The starting design is an antibody Fv directed at the replication initiation protein RepC from Rhizobium, of which the sequence here may be a single domain.

Target: SLNAGDLGTACPDAMEFIGDVRSDRDLIMGVSRMRGAFGVSASGWEEATREIGALCASATLVYVVQMQTRPAPGSDPIKNAGGYFRAMVRLIKAGQVDLPREIFKMKTVHL

Starting design: VH: QVQLVQSGAEVKKPGASVKVSCKASGYDFTDGAIVWVRQAPGQGLEWMGDLYPYVNVKFYSENFKGRVTMTRDTSTSTVYMELSSLRSEDTAVYYCARRLRDSRILDHWGQGTLVTVSS VL: DIQMTQSPSSLSASVGDRVTITCQASQDIYNKLSWYQQKPGKAPKLLIYYADSLEDGVPSRFSGSGSGQDYTLTISSLQPEDFATYYCLQTQYIPRTFGQGTKLEIK

Modelled complex:
Amino acid sequence: SLNAGDLGTACPDAMEFIGDVRSDRDLIMGVSRMRGAFGVSASGWEEATREIGALCASATLVYVVQMQTRPAPGSDPIKNAGGYFRAMVRLIKAGQVDLPREIFKMKTVHL
Amino acid sequence: QVQLVQSGAEVKKPGASVKVSCKASGYDFTDGAIVWVRQAPGQGLEWMGDLYPYVNVKFYSENFKGRVTMTRDTSTSTVYMELSSLRSEDTAVYYCARRLRDSRILDHWGQGTLVTVSS
Amino acid sequence: DIQMTQSPSSLSASVGDRVTITCQASQDIYNKLSWYQQKPGKAPKLLIYYADSLEDGVPSRFSGSGSGQDYTLTISSLQPEDFATYYCLQTQYIPRTFGQGTKLEIK
């Protein structure tokens, strides 16, 4: 499952924008303050948290921001973080993206 | 050596806009953020916003109600802060400061730009 | 939003005195607290970062301490060049917030 420590390791560049995270609450609070700068509206954020939960929505945005900041080798650049986030939320809700697995893959990219 | 050189003093009328520049040199301009801070006469320091040049991401203080716009020109390593709909209480010295990636500190500051708003 | 309460607002002291200035955050800021010195007409200058780390070139009479919500700047033996206004800044959270400042006057 997802936790703040795993995100910090996998997504170190994204942590620049939310500060130190020592709990799930820190993560959710930090991400909710960051979201607007990356094109996620208040209503879009509320919908995402309702659909996949606050922790998962937070982890999703952290992942998207990390990919925009330092994309995995061979990946297309993310041009619109807000749009990508909304697409990811839909895929996660549909069971078509395994977010913990994608986060695990990010750990190996930084080696 | 790191330098942040700001544009010169400006005198404006209420309702106008001002655009202050901050030219960075001596380090990788794309590393970290440029932070804007202002100080009204006899008052304390007030955070206005952060701009991250590498991703062109901005965080603005709500105290300015959307009147602040920050931009950057990577070809000249310059950041701009524009404050619109000026009021007399916007009279202040405006500083830019550097915050390196993974750093939480403002280790280098520009010399300041005095903006005077008077009729 | 994080409130930073700095005490005292002003202070008079003699050369050689030990001076203590405090800064209290409205919640834990995880030691993301820095101290700045500002002399009239000049930009602020970084003194202490991460609560207790001394910036290069800053005299060792300056020190910082604290954690959680409570932070302290200490000048162990006040010098004439230390009259200035001192600010704390928290950078754990957005918005970034300064304390209101402490004006230190030398008797």

Every statement about binding is inferred from computed structures, and neither structures nor outcomes were measured. Numbering is sequential along each chain. Binder residues are labelled VH or VL, and all others belong to the target.

The Fv sits on a largely helical surface that includes a loop carrying G19, D20 and R22. In CDR-H2, VH Y52 lies against E16 and F17, VH Y54 against F17 and T69, VH V57 against F38, and VH F59 against F17, M34 and A37. In CDR-H3, VH R99 and VH R101 form salt bridges with E16 and D13, respectively, and VH D102 makes a backbone hydrogen bond to E16. VL Y30 rests on R22 and D26, VL K32 pairs with D20, and VL Q92 covers G19 and D20.

## Variant 1: VH F59L

Replacing VH F59 with leucine gives much weaker predicted binding. The phenylalanine lies on a hydrophobic patch formed by F17, M34 and A37, whereas the leucine variant cannot be placed reliably on the target. Leucine is also nonpolar, but probably cannot cover the patch as the flat ring does.

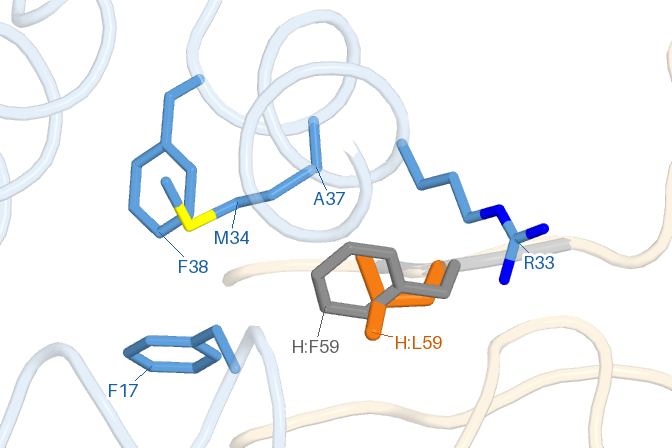
VH F59L, overlaid on the parent's pose near F17, M34 and A37, with the old side chain gray, the new one orange and target residues blue. In every panel, a dashed line is a polar contact in that particular model; only those that persist from model to model count as bonds in the text.

## Variant 2: VH R104L

With VH R104L, in CDR-H3, the design is far less likely to bind, by the model. The arginine only grazes M15, E16, G19 and D20, yet without it no dependable pose emerges. Such light contacts do not explain the loss, though a positive charge may be useful beside these acidic residues.

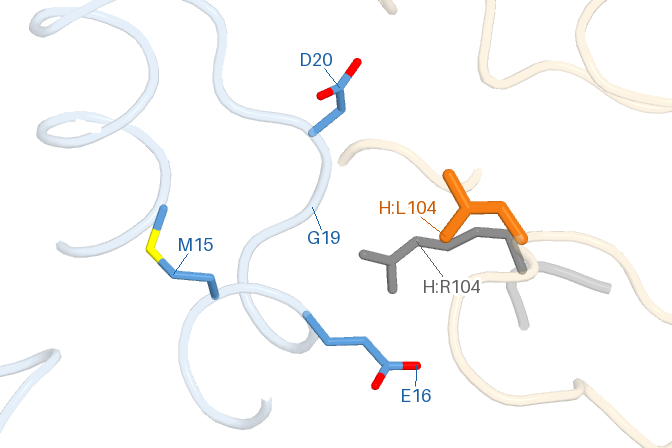
VH R104L with target M15, E16, G19 and D20.

## Variant 3: VH Y54W

VH Y54W performs about as well as the parent sequence in silico and is not retained. The tyrosine touches F17 and T69, while the tryptophan keeps T69 and trades F17 for E16. Nearby, VH D102 comes close to the similarly charged D13. The larger ring seems to be accommodated without net benefit.

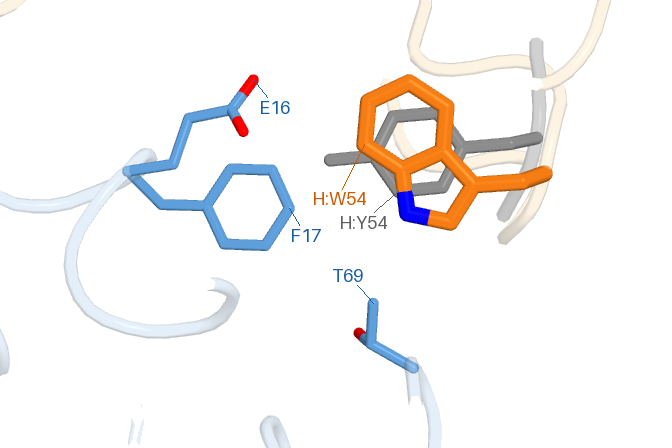
VH Y54W beside target E16, F17 and T69.

## Variant 4: VH Y54H and R104L, VL Y30F and Y93S

The combination of VH Y54H, VH R104L, VL Y30F and VL Y93S is expected to be a far weaker binder. No convincing complex is obtained. The replacements shrink the ring at F17 and T69, remove the hydroxyl next to D26, and shorten VL Y93, which brushes D26 and R33. VH R104L is damaging alone and could account for the result, so the others cannot be judged here.

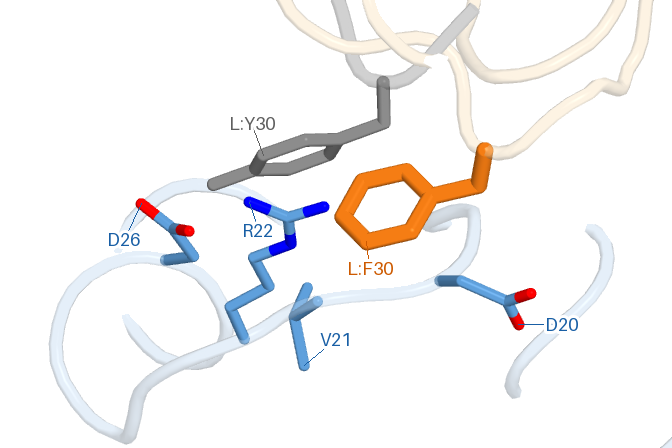
VL Y30F near target D20, R22 and D26.

## Variant 5: VH Y52I

VH Y52I is predicted to bind much more weakly. The tyrosine stretches across E16 and F17, and with isoleucine the pose becomes uncertain. A short, branched side chain presumably lacks the reach and ring surface to engage both residues.

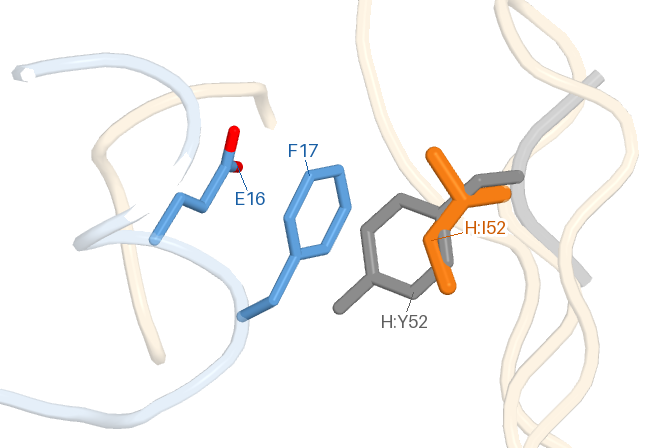
VH Y52I next to target E16 and F17.

## Variant 6: VH F59I

Isoleucine at VH 59 underperforms badly in silico. As with leucine, the phenylalanine's contacts with F17, M34 and A37 give way to an unresolved pose. Together, these variants suggest that hydrophobicity alone is insufficient and that the patch selects for size and shape.

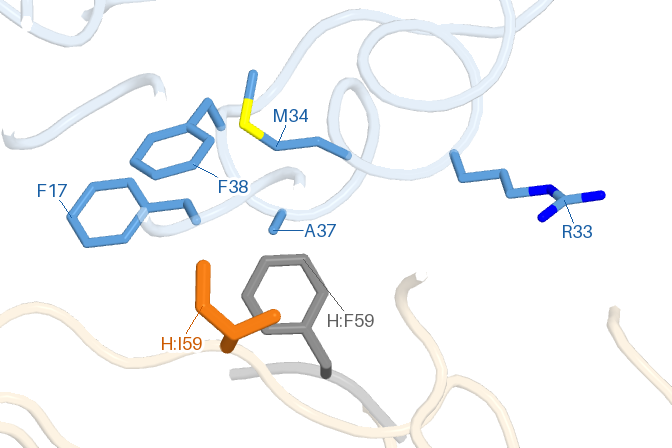
VH F59I among target F17, M34, A37 and F38.

## Variant 7: VH Y52S, R99K and L100I, VL I94V

Predicted binding is much weaker when VH Y52S, VH R99K, VH L100I and VL I94V are introduced together. The model finds no settled placement. In the parent sequence, VH R99 pairs with E16, VH L100 skims E16, and VL I94 lightly meets F17 and R33. Losing the VH Y52 ring from E16 and F17 is a plausible cause, given variant 5, but the effects are not separated.

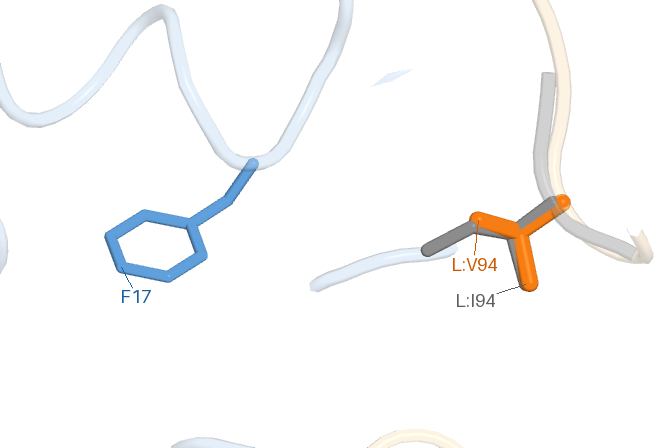
VL I94V near target F17, with the variant overlaid on the parent's pose.

## Variant 8: VL Y30F

On its own, VL Y30F makes the design much less likely to bind, by the model. The tyrosine in CDR-L1 rests on R22 and D26 and hydrogen-bonds to D26. Phenylalanine lacks the hydroxyl for that bond, and no reliable pose is found. In this background, the interface may depend on that polar contact.

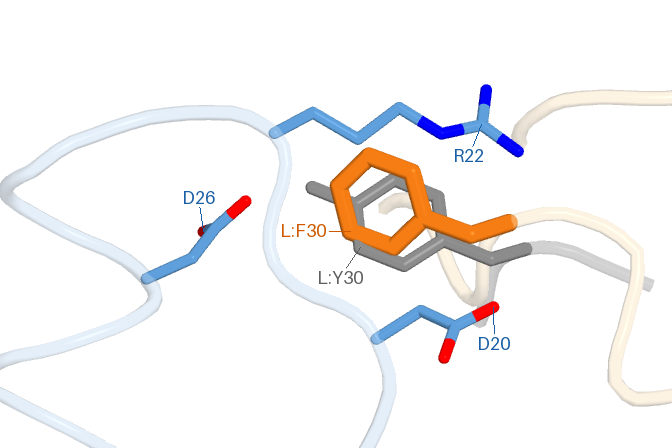
VL Y30F with target D20, R22 and D26.

## Variant 9: VH V55I and I105V, VL Y30F and I94F

Combining VH V55I, VH I105V, VL Y30F and VL I94F yields a design expected to be a far stronger binder, and it becomes the parent sequence. VH I55 and VL F94 both settle against F17, which their smaller predecessors hardly reach. VH 105 has no persistent target contact before or after. VL F30 gives up the hydrogen bond to D26 but lies along D20, R22 and D26. Elsewhere, VL D28 gains a salt bridge with R22, and VL Q27 and VL Y93 meet M29.

Fuller nonpolar enclosure of F17 may explain the gain and make the VL Y30 hydroxyl dispensable, although no single replacement can be credited. The contrast with variant 8 shows that a replacement costly alone can be part of a favorable set.

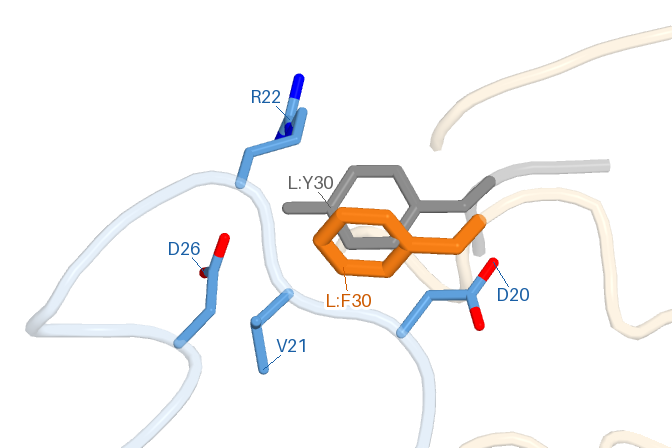
VL Y30F alongside target D20, V21, R22 and D26.

## Variant 10: VH R99K

VH R99K is predicted to bind more tightly and is carried forward into the parent sequence. Lysine preserves the arginine's salt bridge with E16. In addition, VH Y52 now hydrogen-bonds to E16, and VH R104 to the backbone of M15. The smaller charged group may leave these neighbors room to approach. It also seems unlikely that this replacement drove the loss in variant 7, although the background differs.

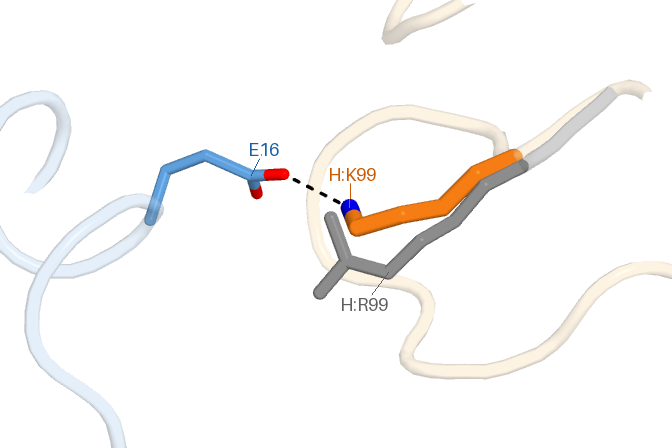
VH R99K and target E16.

## Variant 11: VL Q92R

The VL Q92R variant, altered in CDR-L3, underperforms the parent sequence by a wide margin in silico. Like glutamine, arginine covers G19 and D20 and hydrogen-bonds to the D20 backbone, and it adds a bond to the I18 backbone. However, VL Q27 loses M29 and VL F30 loses D20. The longer side chain may displace CDR-L1, at a cost the extra bond does not repay.

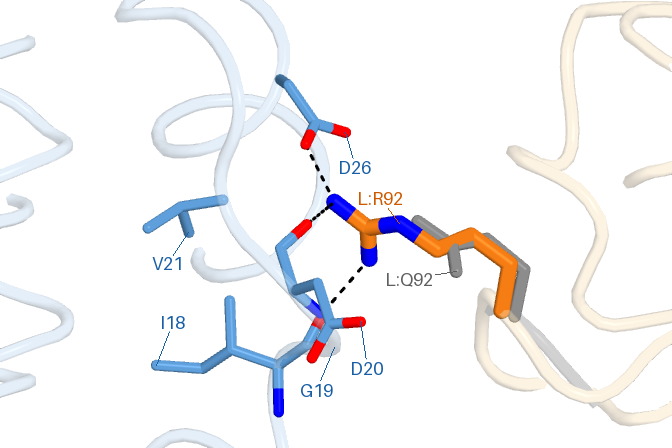
VL Q92R near target I18, G19, D20 and D26.

## Variant 12: VH Y52H and R104K, VL D28S and Y93L

A design carrying VH Y52H, VH R104K, VL D28S and VL Y93L is expected to be a much weaker binder. VH H52 keeps F17 but loses E16. VH K104 does not reproduce the arginine's bonds to the M15 and E16 backbone, and VL S28 forfeits the salt bridge with R22. VL L93 only brushes I18 and R33, whereas the tyrosine lies across M29, G30 and R33.

VH Y54 gains contact with T69, but VH D102 loses its bond to E16 and VL Q27 leaves M29. With losses on both chains, the decline cannot be assigned to any one replacement.

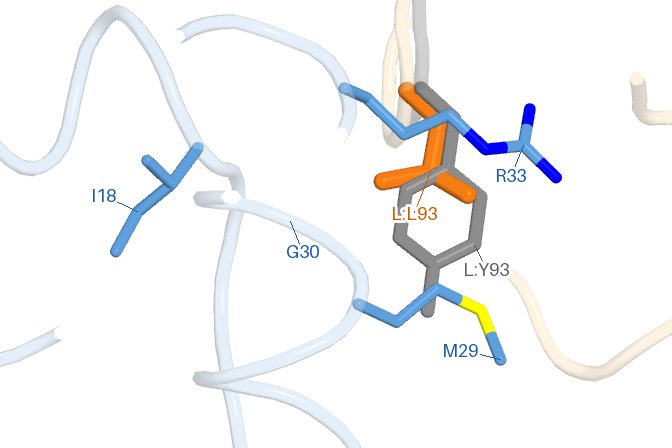
VL Y93L with target I18, M29, G30 and R33.

## Variant 13: VH F59W and R101L, VL Q92L and F94M

With VH F59W, VH R101L, VL Q92L and VL F94M, predicted binding is far weaker. The complex has no trustworthy pose. Both phenylalanines contact F17 in the parent sequence, so tryptophan may crowd that site while methionine removes a ring from it. VL L92 has no amide for bonding to the D20 backbone. VH R101 by now only grazes D13 and E16, so its replacement removes little direct contact. The individual contributions remain unknown.

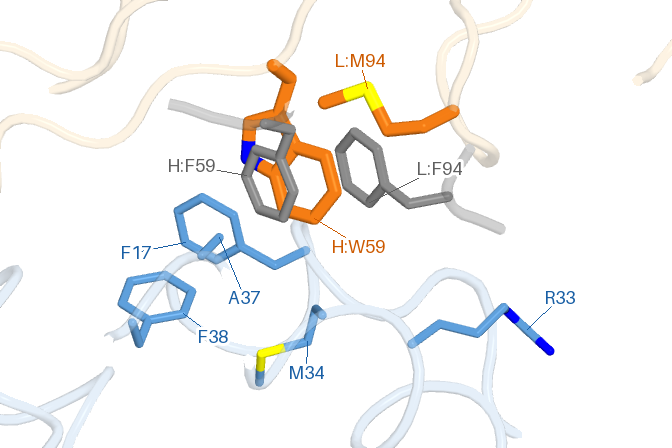
VH F59W and VL F94M around target F17, R33, M34, A37 and F38.

## Variant 14: VH D102W

VH D102W leaves predicted binding essentially unchanged, and the parent sequence is kept. Tryptophan retains the backbone hydrogen bond to E16, removes the aspartate's like charge beside that residue, and lies against D13 and E16. These apparent advantages bring no clear gain, which the contacts do not explain.

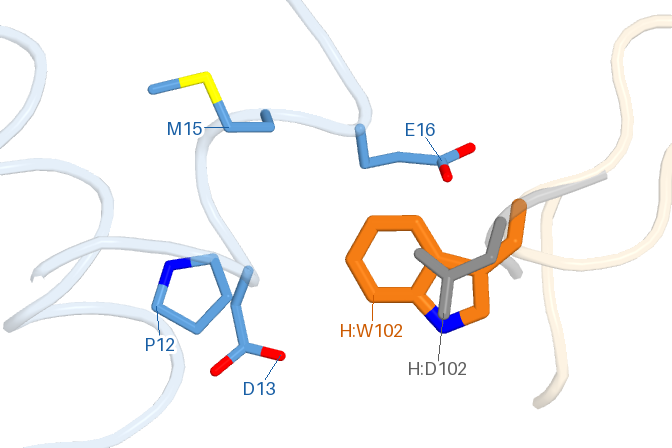
VH D102W beside target P12, D13, M15 and E16.

## Variant 15: VH Y52H

Introduced alone, VH Y52H is predicted to bind far more weakly. Histidine still touches F17 but loses both the packing and the hydrogen bond that tyrosine makes with E16, and VL F94 also parts from F17. The smaller ring apparently cannot span both target residues, consistent with the isoleucine and serine variants. This replacement could by itself account for the decline in variant 12.

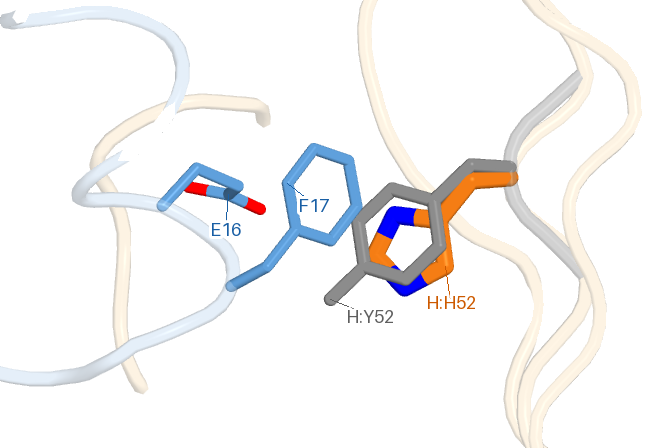
VH Y52H with target E16 and F17.

## Final design and target preferences

The best design is variant 10, which carries VH V55I, VH R99K, VH I105V, VL Y30F and VL I94F. It is expected to be a far stronger binder than the starting design, and its interface is modelled with confidence. In this structure, VH I55 lies against Q68 and T69.

Final design: VH: QVQLVQSGAEVKKPGASVKVSCKASGYDFTDGAIVWVRQAPGQGLEWMGDLYPYINVKFYSENFKGRVTMTRDTSTSTVYMELSSLRSEDTAVYYCARKLRDSRVLDHWGQGTLVTVSS VL: DIQMTQSPSSLSASVGDRVTITCQASQDIFNKLSWYQQKPGKAPKLLIYYADSLEDGVPSRFSGSGSGQDYTLTISSLQPEDFATYYCLQTQYFPRTFGQGTKLEIK

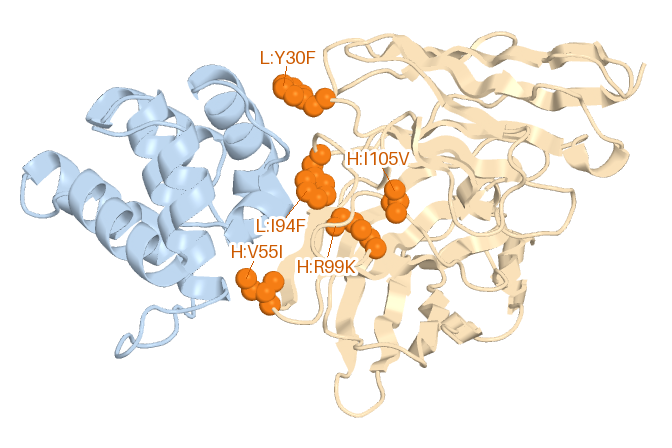
The final complex, with the target pale blue, the binder pale orange and side chains that differ from the start as orange spheres.

The predictions favor aromatic coverage of F17 and polar partners for E16. Tyrosine at VH 52 serves both, and phenylalanine at VH 59 extends the cover to M34 and A37. Larger nonpolar side chains at VH 55 and VL 94 are favored as part of a set. Near E16, the model prefers lysine at VH 99 for the salt bridge and arginine at VH 104 for bonding to the target backbone.

Along the target loop and the following helix, the favored design uses VL Q92 at the D20 backbone, VL K32 at the D20 carboxylate, VL D28 at R22, and VL Y93 across M29 to R33. Tryptophan is tolerated without predicted benefit at VH 54 and VH 102. The predictions argue against smaller side chains at VH 52, leucine or isoleucine at VH 59, leucine at VH 104, arginine at VL 92, and removal of the VL Y30 hydroxyl without accompanying changes.